The target was a GyrI-like domain-containing protein from Bacillaceae.

Target sequence: MQAKIVEKEALTAVGYCWKGTFEQAGAGEIRSLMSQFREKMNEIPYLTSKESILGLSFDVSKEGFTYYICREVHKVDELPNGMKAVSIPSLTYATYKHSVDQDIEESYSTIYKWMKEKGYAEDDKQKLTHFEIYPMKYDPMRDRPELTINIPIVTKGIKND

Starting minibinder: MSERERRSFARAARAKIESILRRLKRKKKKKKSSSSDKILLAIAVFLVVFYLSPPSQLEEEEE

The predicted pose of the binder on its target:
């Protein structure tokens, strides 16, 4: 319920990558991506977490976006067929936990408004626009989303070493 | 949640996505992305991923 700042170490994840328009996403391409991932996600070795899935959104604009549905790993060896590895550097995030009893529009508005009020700016230099962490047990047919929103931010004081 | 509820959520999500995209398209060109634009786009991504991507198991592929 409360927004906060979290520094996260570099991470590597393995999963499926998709790129397209919002129209393509809504017409079934994201549905297909998620179906494929759920069939194959247990083939991913070296998992850092057994309970979480990451949804990474890159280059989000009115033209479309790039999306990874993936799981964090501590080592990359051979990849399941069709999967890709993606690496995120160490970054600082504004985070907000979205609960099943909340409206997602309100949650996103809350975290962005909180950032503005606190003087945190989005890190526009990163291709990663935001990501969600959600439980592997989430069933979109039966469950409302429960997830943690992560938005990369510019750290105060550009010199910190 | 029932299938009727799920279809209602999907319909509402699609309408919202269309509204967001139409609003962004109407804005004057070359205005740099503002914080409000980014909020709307983040909401649109969430909607297509979590409300328009269910369920992989349902195979109503009768066209």
């Amino acid at each position: 319920m409360q927004a906060k700042i979290v520094e996260k170490e570099a991470l590597t994840a393995v999963g499926y990558c998709w790129k397209g328009t919002f129209e393509q996403a809504g017409a079934g391409e994201i549905r297909s991506l998620m179906s494929q991932f759920r069939e194959k996600m247990n083939e991913i070795p070296y998992l850092t977490s057994k309970e979480s899935i990451l949804g990474l959104s890159f280059d989000v604009s009115k033209e479309g976006f790039t999306y990874y549905i993936c799981r964090e790993v501590h080592k990359v060896d051979e990849l399941p067929n069709g999967m890709k590895a993606v690496s995120i550097p160490s970054l600082t995030y504004a985070t907000y936990k979205h609960s099943v009893d909340q409206d997602i529009e309100e949650s996103y508005s809350t975290i962005y408004k909180w950032m503005k009020e606190k003087g945190y700016a989005e890190d526009d230099k990163q291709k990663l626009t935001h990501f969600e962490i959600y439980p592997m047990k989430y069933d979109p047919m039966r469950d409302r989303p429960e997830l943690t929103i992560n938005i990369p931010i510019v750290t105060k004081g550009i010199k910190n070493d | 949640m029932s299938e009727r509820e799920r279809r209602s959520f999907a319909r509402a999500a699609r309408a919202k996505i269309e509204s967001i995209l139409r609003r962004l398209k109407r804005k004057k060109k070359k205005k740099k992305s503002s914080s409000s634009d980014k909020i709307l786009l983040a909401i649109a991504v969430f909607l297509v991923v979590f409300y328009l991507s269910p369920p992989s198991q349902l195979e109503e592929e009768e066209e």

All structures and binding outcomes here were predictions, with no experimental measurement behind them.

## Round 1: position 53

With S to E at position 53, binding was predicted to be comparable to that of the starting design, the initial reference. The binder's loop serine had grazed target I30, R31 and M34. Glutamate only brushed R31, forming no salt bridge despite the opposite charges.

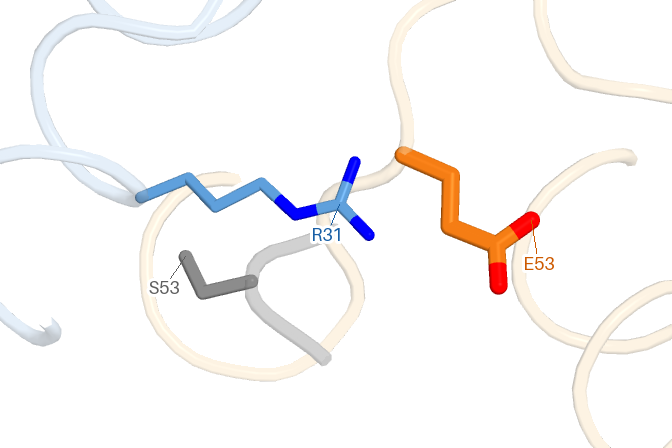
S to E at position 53 near target R31, with the old binder overlaid on the new pose, the old side chain gray, the new one orange and target residues blue. In every panel, a dashed line is a polar contact in that particular model; only those that persist from model to model count as bonds in the text.

## Round 2: position 53

For S to V at position 53, predicted binding stayed level with the reference. Valine kept none of the serine's light contacts, which suggested that they contributed little.

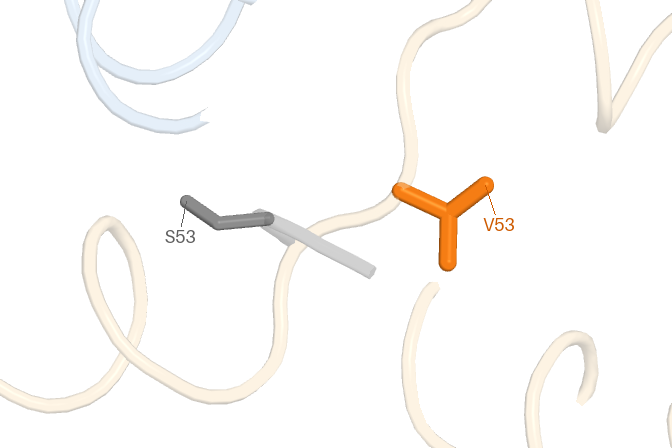
S to V at position 53, with the old binder overlaid on the new pose and no target residue close enough to draw.

## Round 3: positions 41, 43 and 45

The variant with L to M at position 41, I to F at 43 and V to L at 45 was modelled as a weaker binder. In the reference, these helix 2 residues formed a broad contact surface: L41 against target F22, V60 and S61, I43 against target E105 and Y108, and V45 against target F22, V60, F65 and H130. The variant could not be placed reliably, and no single mutation could be blamed.

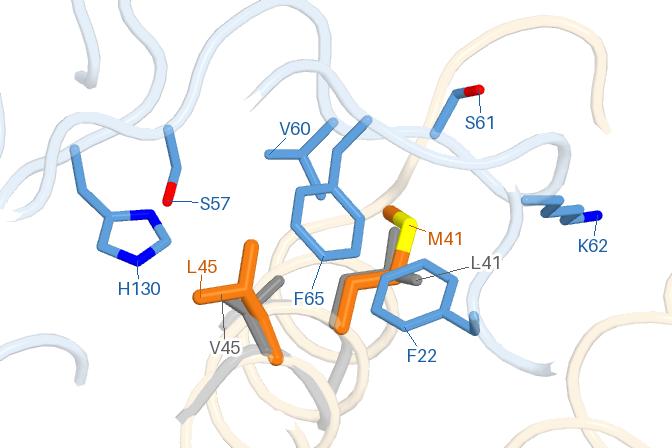
V to L at position 45 and L to M at 41, with target F22, V60, F65 and nearby residues.

## Round 4: position 14

I read R to N at position 14 as neutral for predicted binding. The helix 1 arginine had only skimmed target G26, so little was apparently lost when asparagine made no lasting contact.

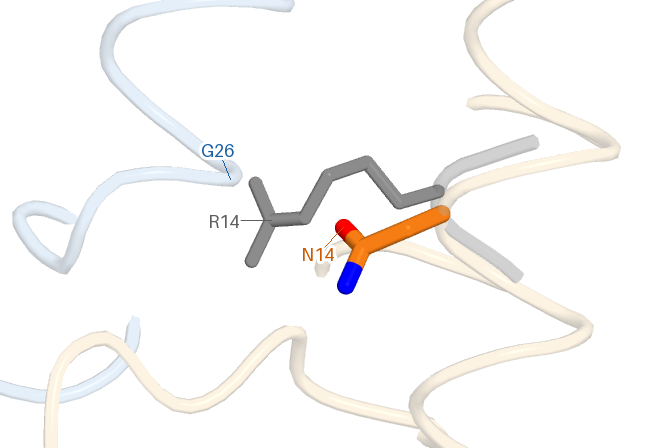
R to N at position 14, with target G26.

## Round 5: position 41

Changing L to N at position 41 pushed predicted binding down. Leucine had rested on target F22, V60 and S61, whereas the asparagine variant had no dependable bound structure. A shorter, polar amide was probably a poor cover for this largely hydrophobic patch.

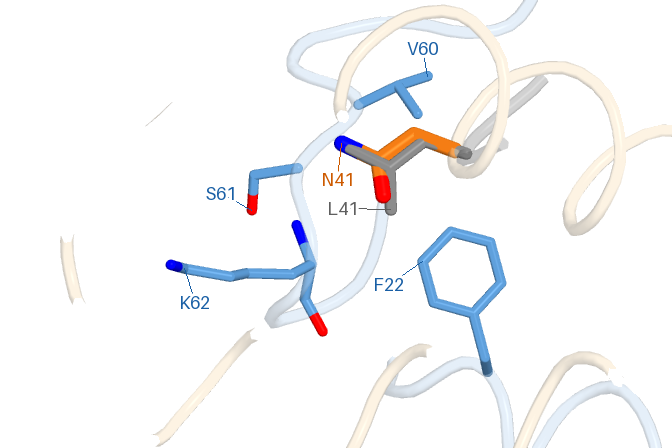
L to N at position 41, with target F22, V60, S61 and K62.

## Round 6: position 53

For S to I at position 53, computed affinity showed no real departure from the reference. Isoleucine merely grazed target R31. With glutamate and valine also neutral, this loop position appeared tolerant of both charge and branching.

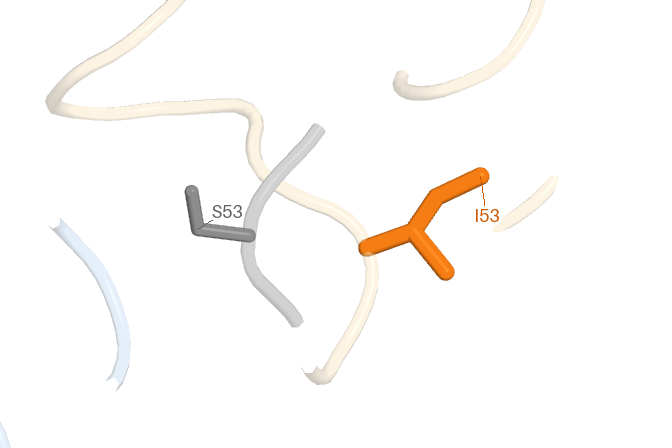
S to I at position 53, with the old binder overlaid on the new pose and no target residue within drawing range.

## Round 7: position 17

With I to F at position 17, binding was predicted to be better, and this design became the reference. Isoleucine had made no consistent contact from helix 1, but phenylalanine reached target F22 and G26. The larger ring plausibly buried more of the target's aromatic side chain and the backbone left accessible at glycine. Nearby, binder L21 gained packing on target E23, and binder K25 formed a salt bridge with it.

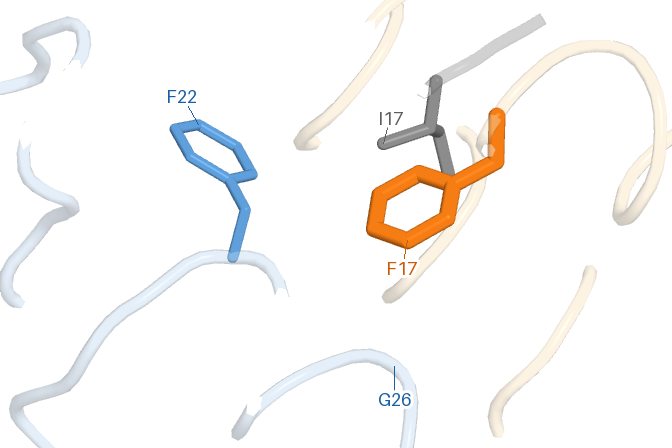
I to F at position 17, with target F22 and G26.

## Round 8: positions 45, 48 and 50

For V to I at position 45, V to G at 48 and F to L at 50, predicted binding deteriorated. Binder I45 added target V60 to the valine's contacts with F22 and F65. Binder V48 had sat against target A25 and I30, whereas glycine only grazed A25 and R31. Binder L50 kept target Y134, Y138 and P145 but lost E132 and L147. Reduced packing at 48 and 50 was a plausible cause, as was glycine's tendency to destabilize helices, though neither was isolated.

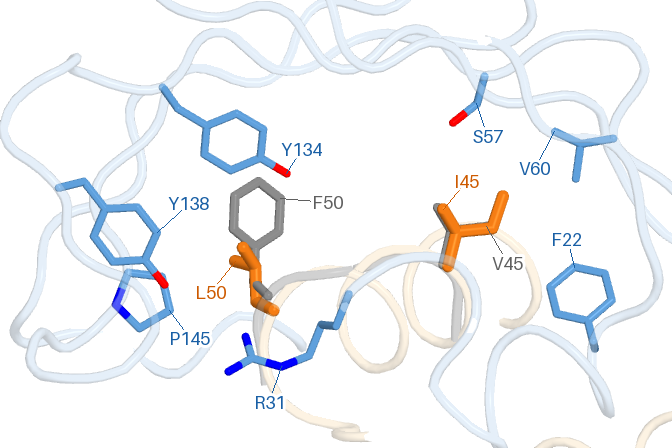
F to L at position 50 and V to I at 45, with target F22, V60, Y134, Y138 and nearby residues.

## Round 9: positions 21, 41 and 53

The variant with L to F at position 21, L to H at 41 and S to M at 53 was modelled as a much weaker binder. Binder F21 kept target F22 but lost E23, and binder H41 kept target V60 and S61 but lost F22. Binder M53 gave up the serine's contact with target M34 and only brushed G26. The histidine echoed the asparagine result, suggesting that polar groups suited position 41 poorly, but the other mutations could have contributed.

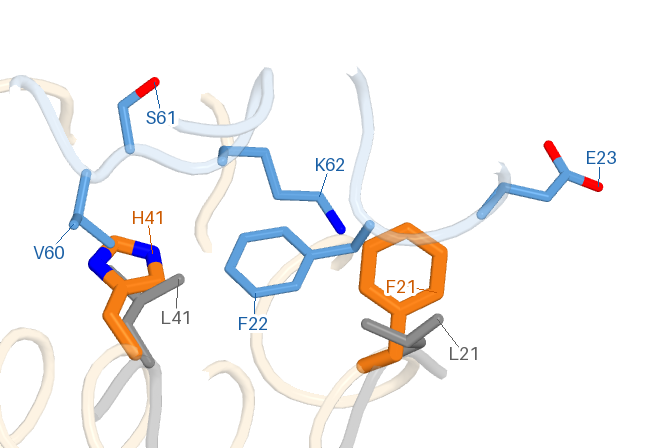
L to H at position 41 and L to F at 21, with target F22, E23, V60, S61 and K62.

## Round 10: positions 31, 41 and 46

I read K to H at position 31, L to I at 41 and F to I at 46 as a combined loss for predicted binding. The binder's loop lost a faint contact with target K62, while binder I41 kept the leucine's partners. Binder F46 had spanned target I104, Y108, P145 and L147; isoleucine reached E132 but lost P145 and L147. The smaller side chain may have underfilled this hydrophobic site, although it was not tested alone.

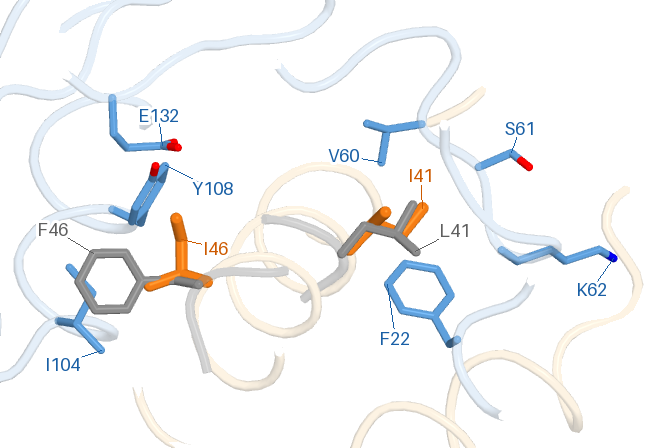
F to I at position 46 and L to I at 41, with target F22, V60, I104, Y108, E132 and nearby residues.

## Round 11: positions 21, 24 and 47

Together, L to F at position 21, L to E at 24 and L to W at 47 pushed predicted binding sharply down. Binder L21 had contacted target F22 and E23, binder L24 had leaned on target K62, and binder L47 had grazed target I104. No trustworthy complex emerged, so contacts could not explain the drop. Phenylalanine at 21 was shared with round 9, making it a suspect without establishing its role.

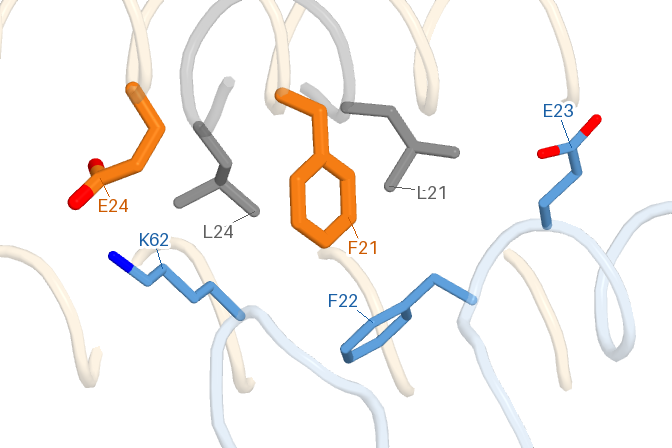
L to F at position 21 and L to E at 24, with target F22, E23 and K62.

## Round 12: positions 16, 43 and 45

For K to D at position 16, I to Y at 43 and V to W at 45, computed affinity stayed near the reference. Binder D16 lost the lysine's salt bridge to target E105, while binder Y43 added a hydrogen bond to that glutamate. Binder W45 left target F22, kept F65, reached Y108, H130 and E132, and hydrogen-bonded to S57. Gains and losses may have cancelled, and the site evidently had room for a large ring.

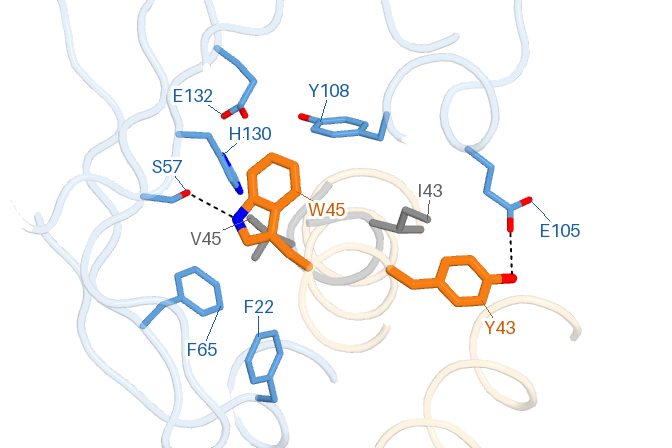
V to W at position 45 and I to Y at 43, with target S57, F65, E105, Y108, H130 and nearby residues.

## Round 13: position 45

With V to I at position 45 alone, binding was expected to be better, and the mutation joined F17 in a new reference. Valine had touched target F22 and F65; isoleucine also reached V60 and Y67. Its extra carbon probably filled this aromatic pocket more snugly. In hindsight, the loss in round 8 more likely came from position 48, position 50 or both.

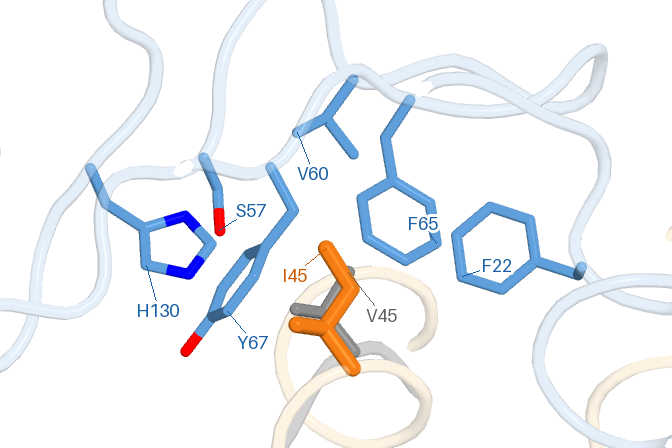
V to I at position 45, with target F22, V60, F65, Y67 and nearby residues.

## Round 14: position 61

For E to L at position 61, predicted binding was essentially unchanged. Neither side chain engaged the target from helix 3, so the added hydrophobic surface apparently found no partner.

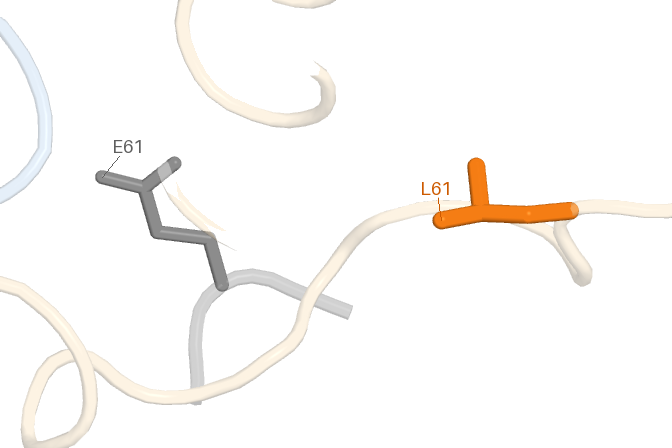
E to L at position 61, with the old binder overlaid on the new pose and no target residue near enough to show.

## Round 15: positions 41, 42 and 57

The variant with L to M at position 41, A to K at 42 and Q to E at 57 was modelled as an improved binder and became the reference. Binder M41 kept the leucine's contacts, and binder E57, in helix 3, grazed target M141 where glutamine had made no lasting contact.

Binder A42 had touched only target Y108. Lysine also lay against Y112, H130 and I151, hydrogen-bonded to Y112 and formed a salt bridge with E122, which binder K38 relinquished. Its hydrocarbon stem and charged tip seemed well matched to aromatic walls beside an acid. It was the likeliest source of the gain, but no variant isolated it.

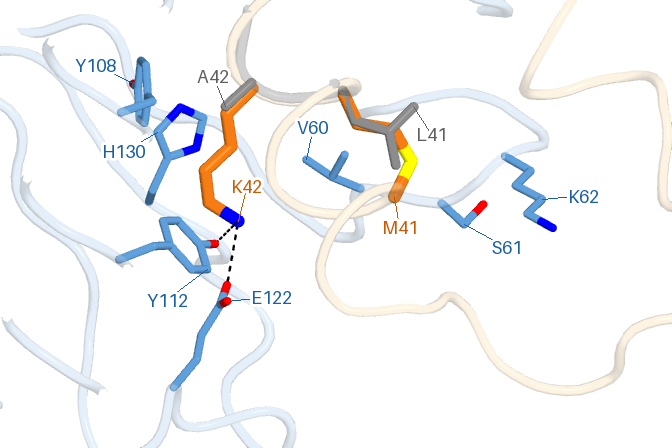
A to K at position 42 and L to M at 41, with target V60, Y108, Y112, E122, H130 and nearby residues.

## Round 16: position 57

I read E to D at position 57 as immaterial to predicted binding, and glutamate stayed. The shorter aspartate lost only the marginal contact with target M141.

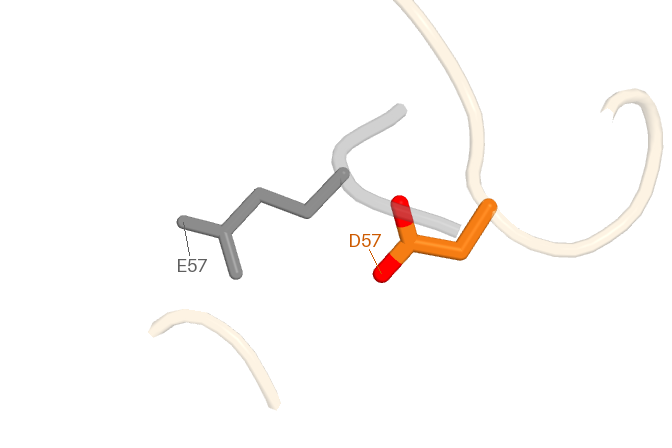
E to D at position 57, with the old binder overlaid on the new pose and no target residue close enough to draw.

## The final design and the target's preferences

The best design came from round 15 and carried F17, M41, K42, I45 and E57. It was predicted to bind far better than the start, with a confidently modelled interface.

Final sequence: MSERERRSFARAARAKFESILRRLKRKKKKKKSSSSDKILMKIAIFLVVFYLSPPSELEEEEE

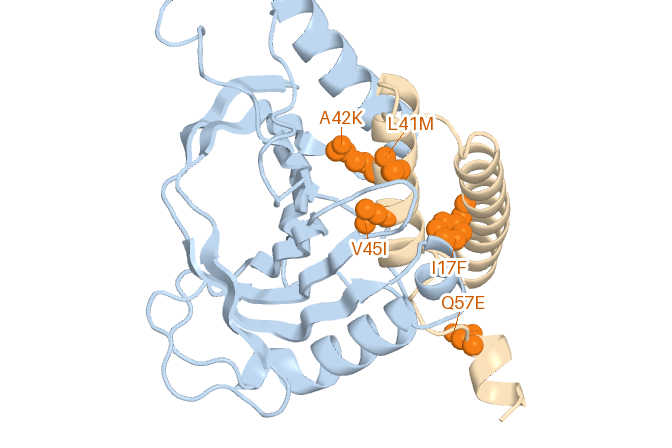
The final complex, with the target pale blue, the binder pale orange and side chains that differ from the start as orange spheres.

The predictions favored a largely hydrophobic helix 2, supported by helix 1. The clearest gains were phenylalanine at binder position 17, against target F22 and G26, and isoleucine at 45, among target F22, V60, F65 and Y67. Position 41 suited leucine or methionine over target F22 and V60. Lysine at 42, reaching target Y112 and E122, was favored as part of a combination.

Less directly, the predictions favored keeping binder L21 on target F22, binder V48 on target A25 and I30, binder F46 on target I104, P145 and L147, and binder F50 on target Y134 and Y138. Single mutations at binder positions 14, 53, 57 and 61 made little difference. The predictions argued against polar residues at 41 and, on evidence from combined mutations only, against phenylalanine at 21 or smaller side chains at 46, 48 and 50.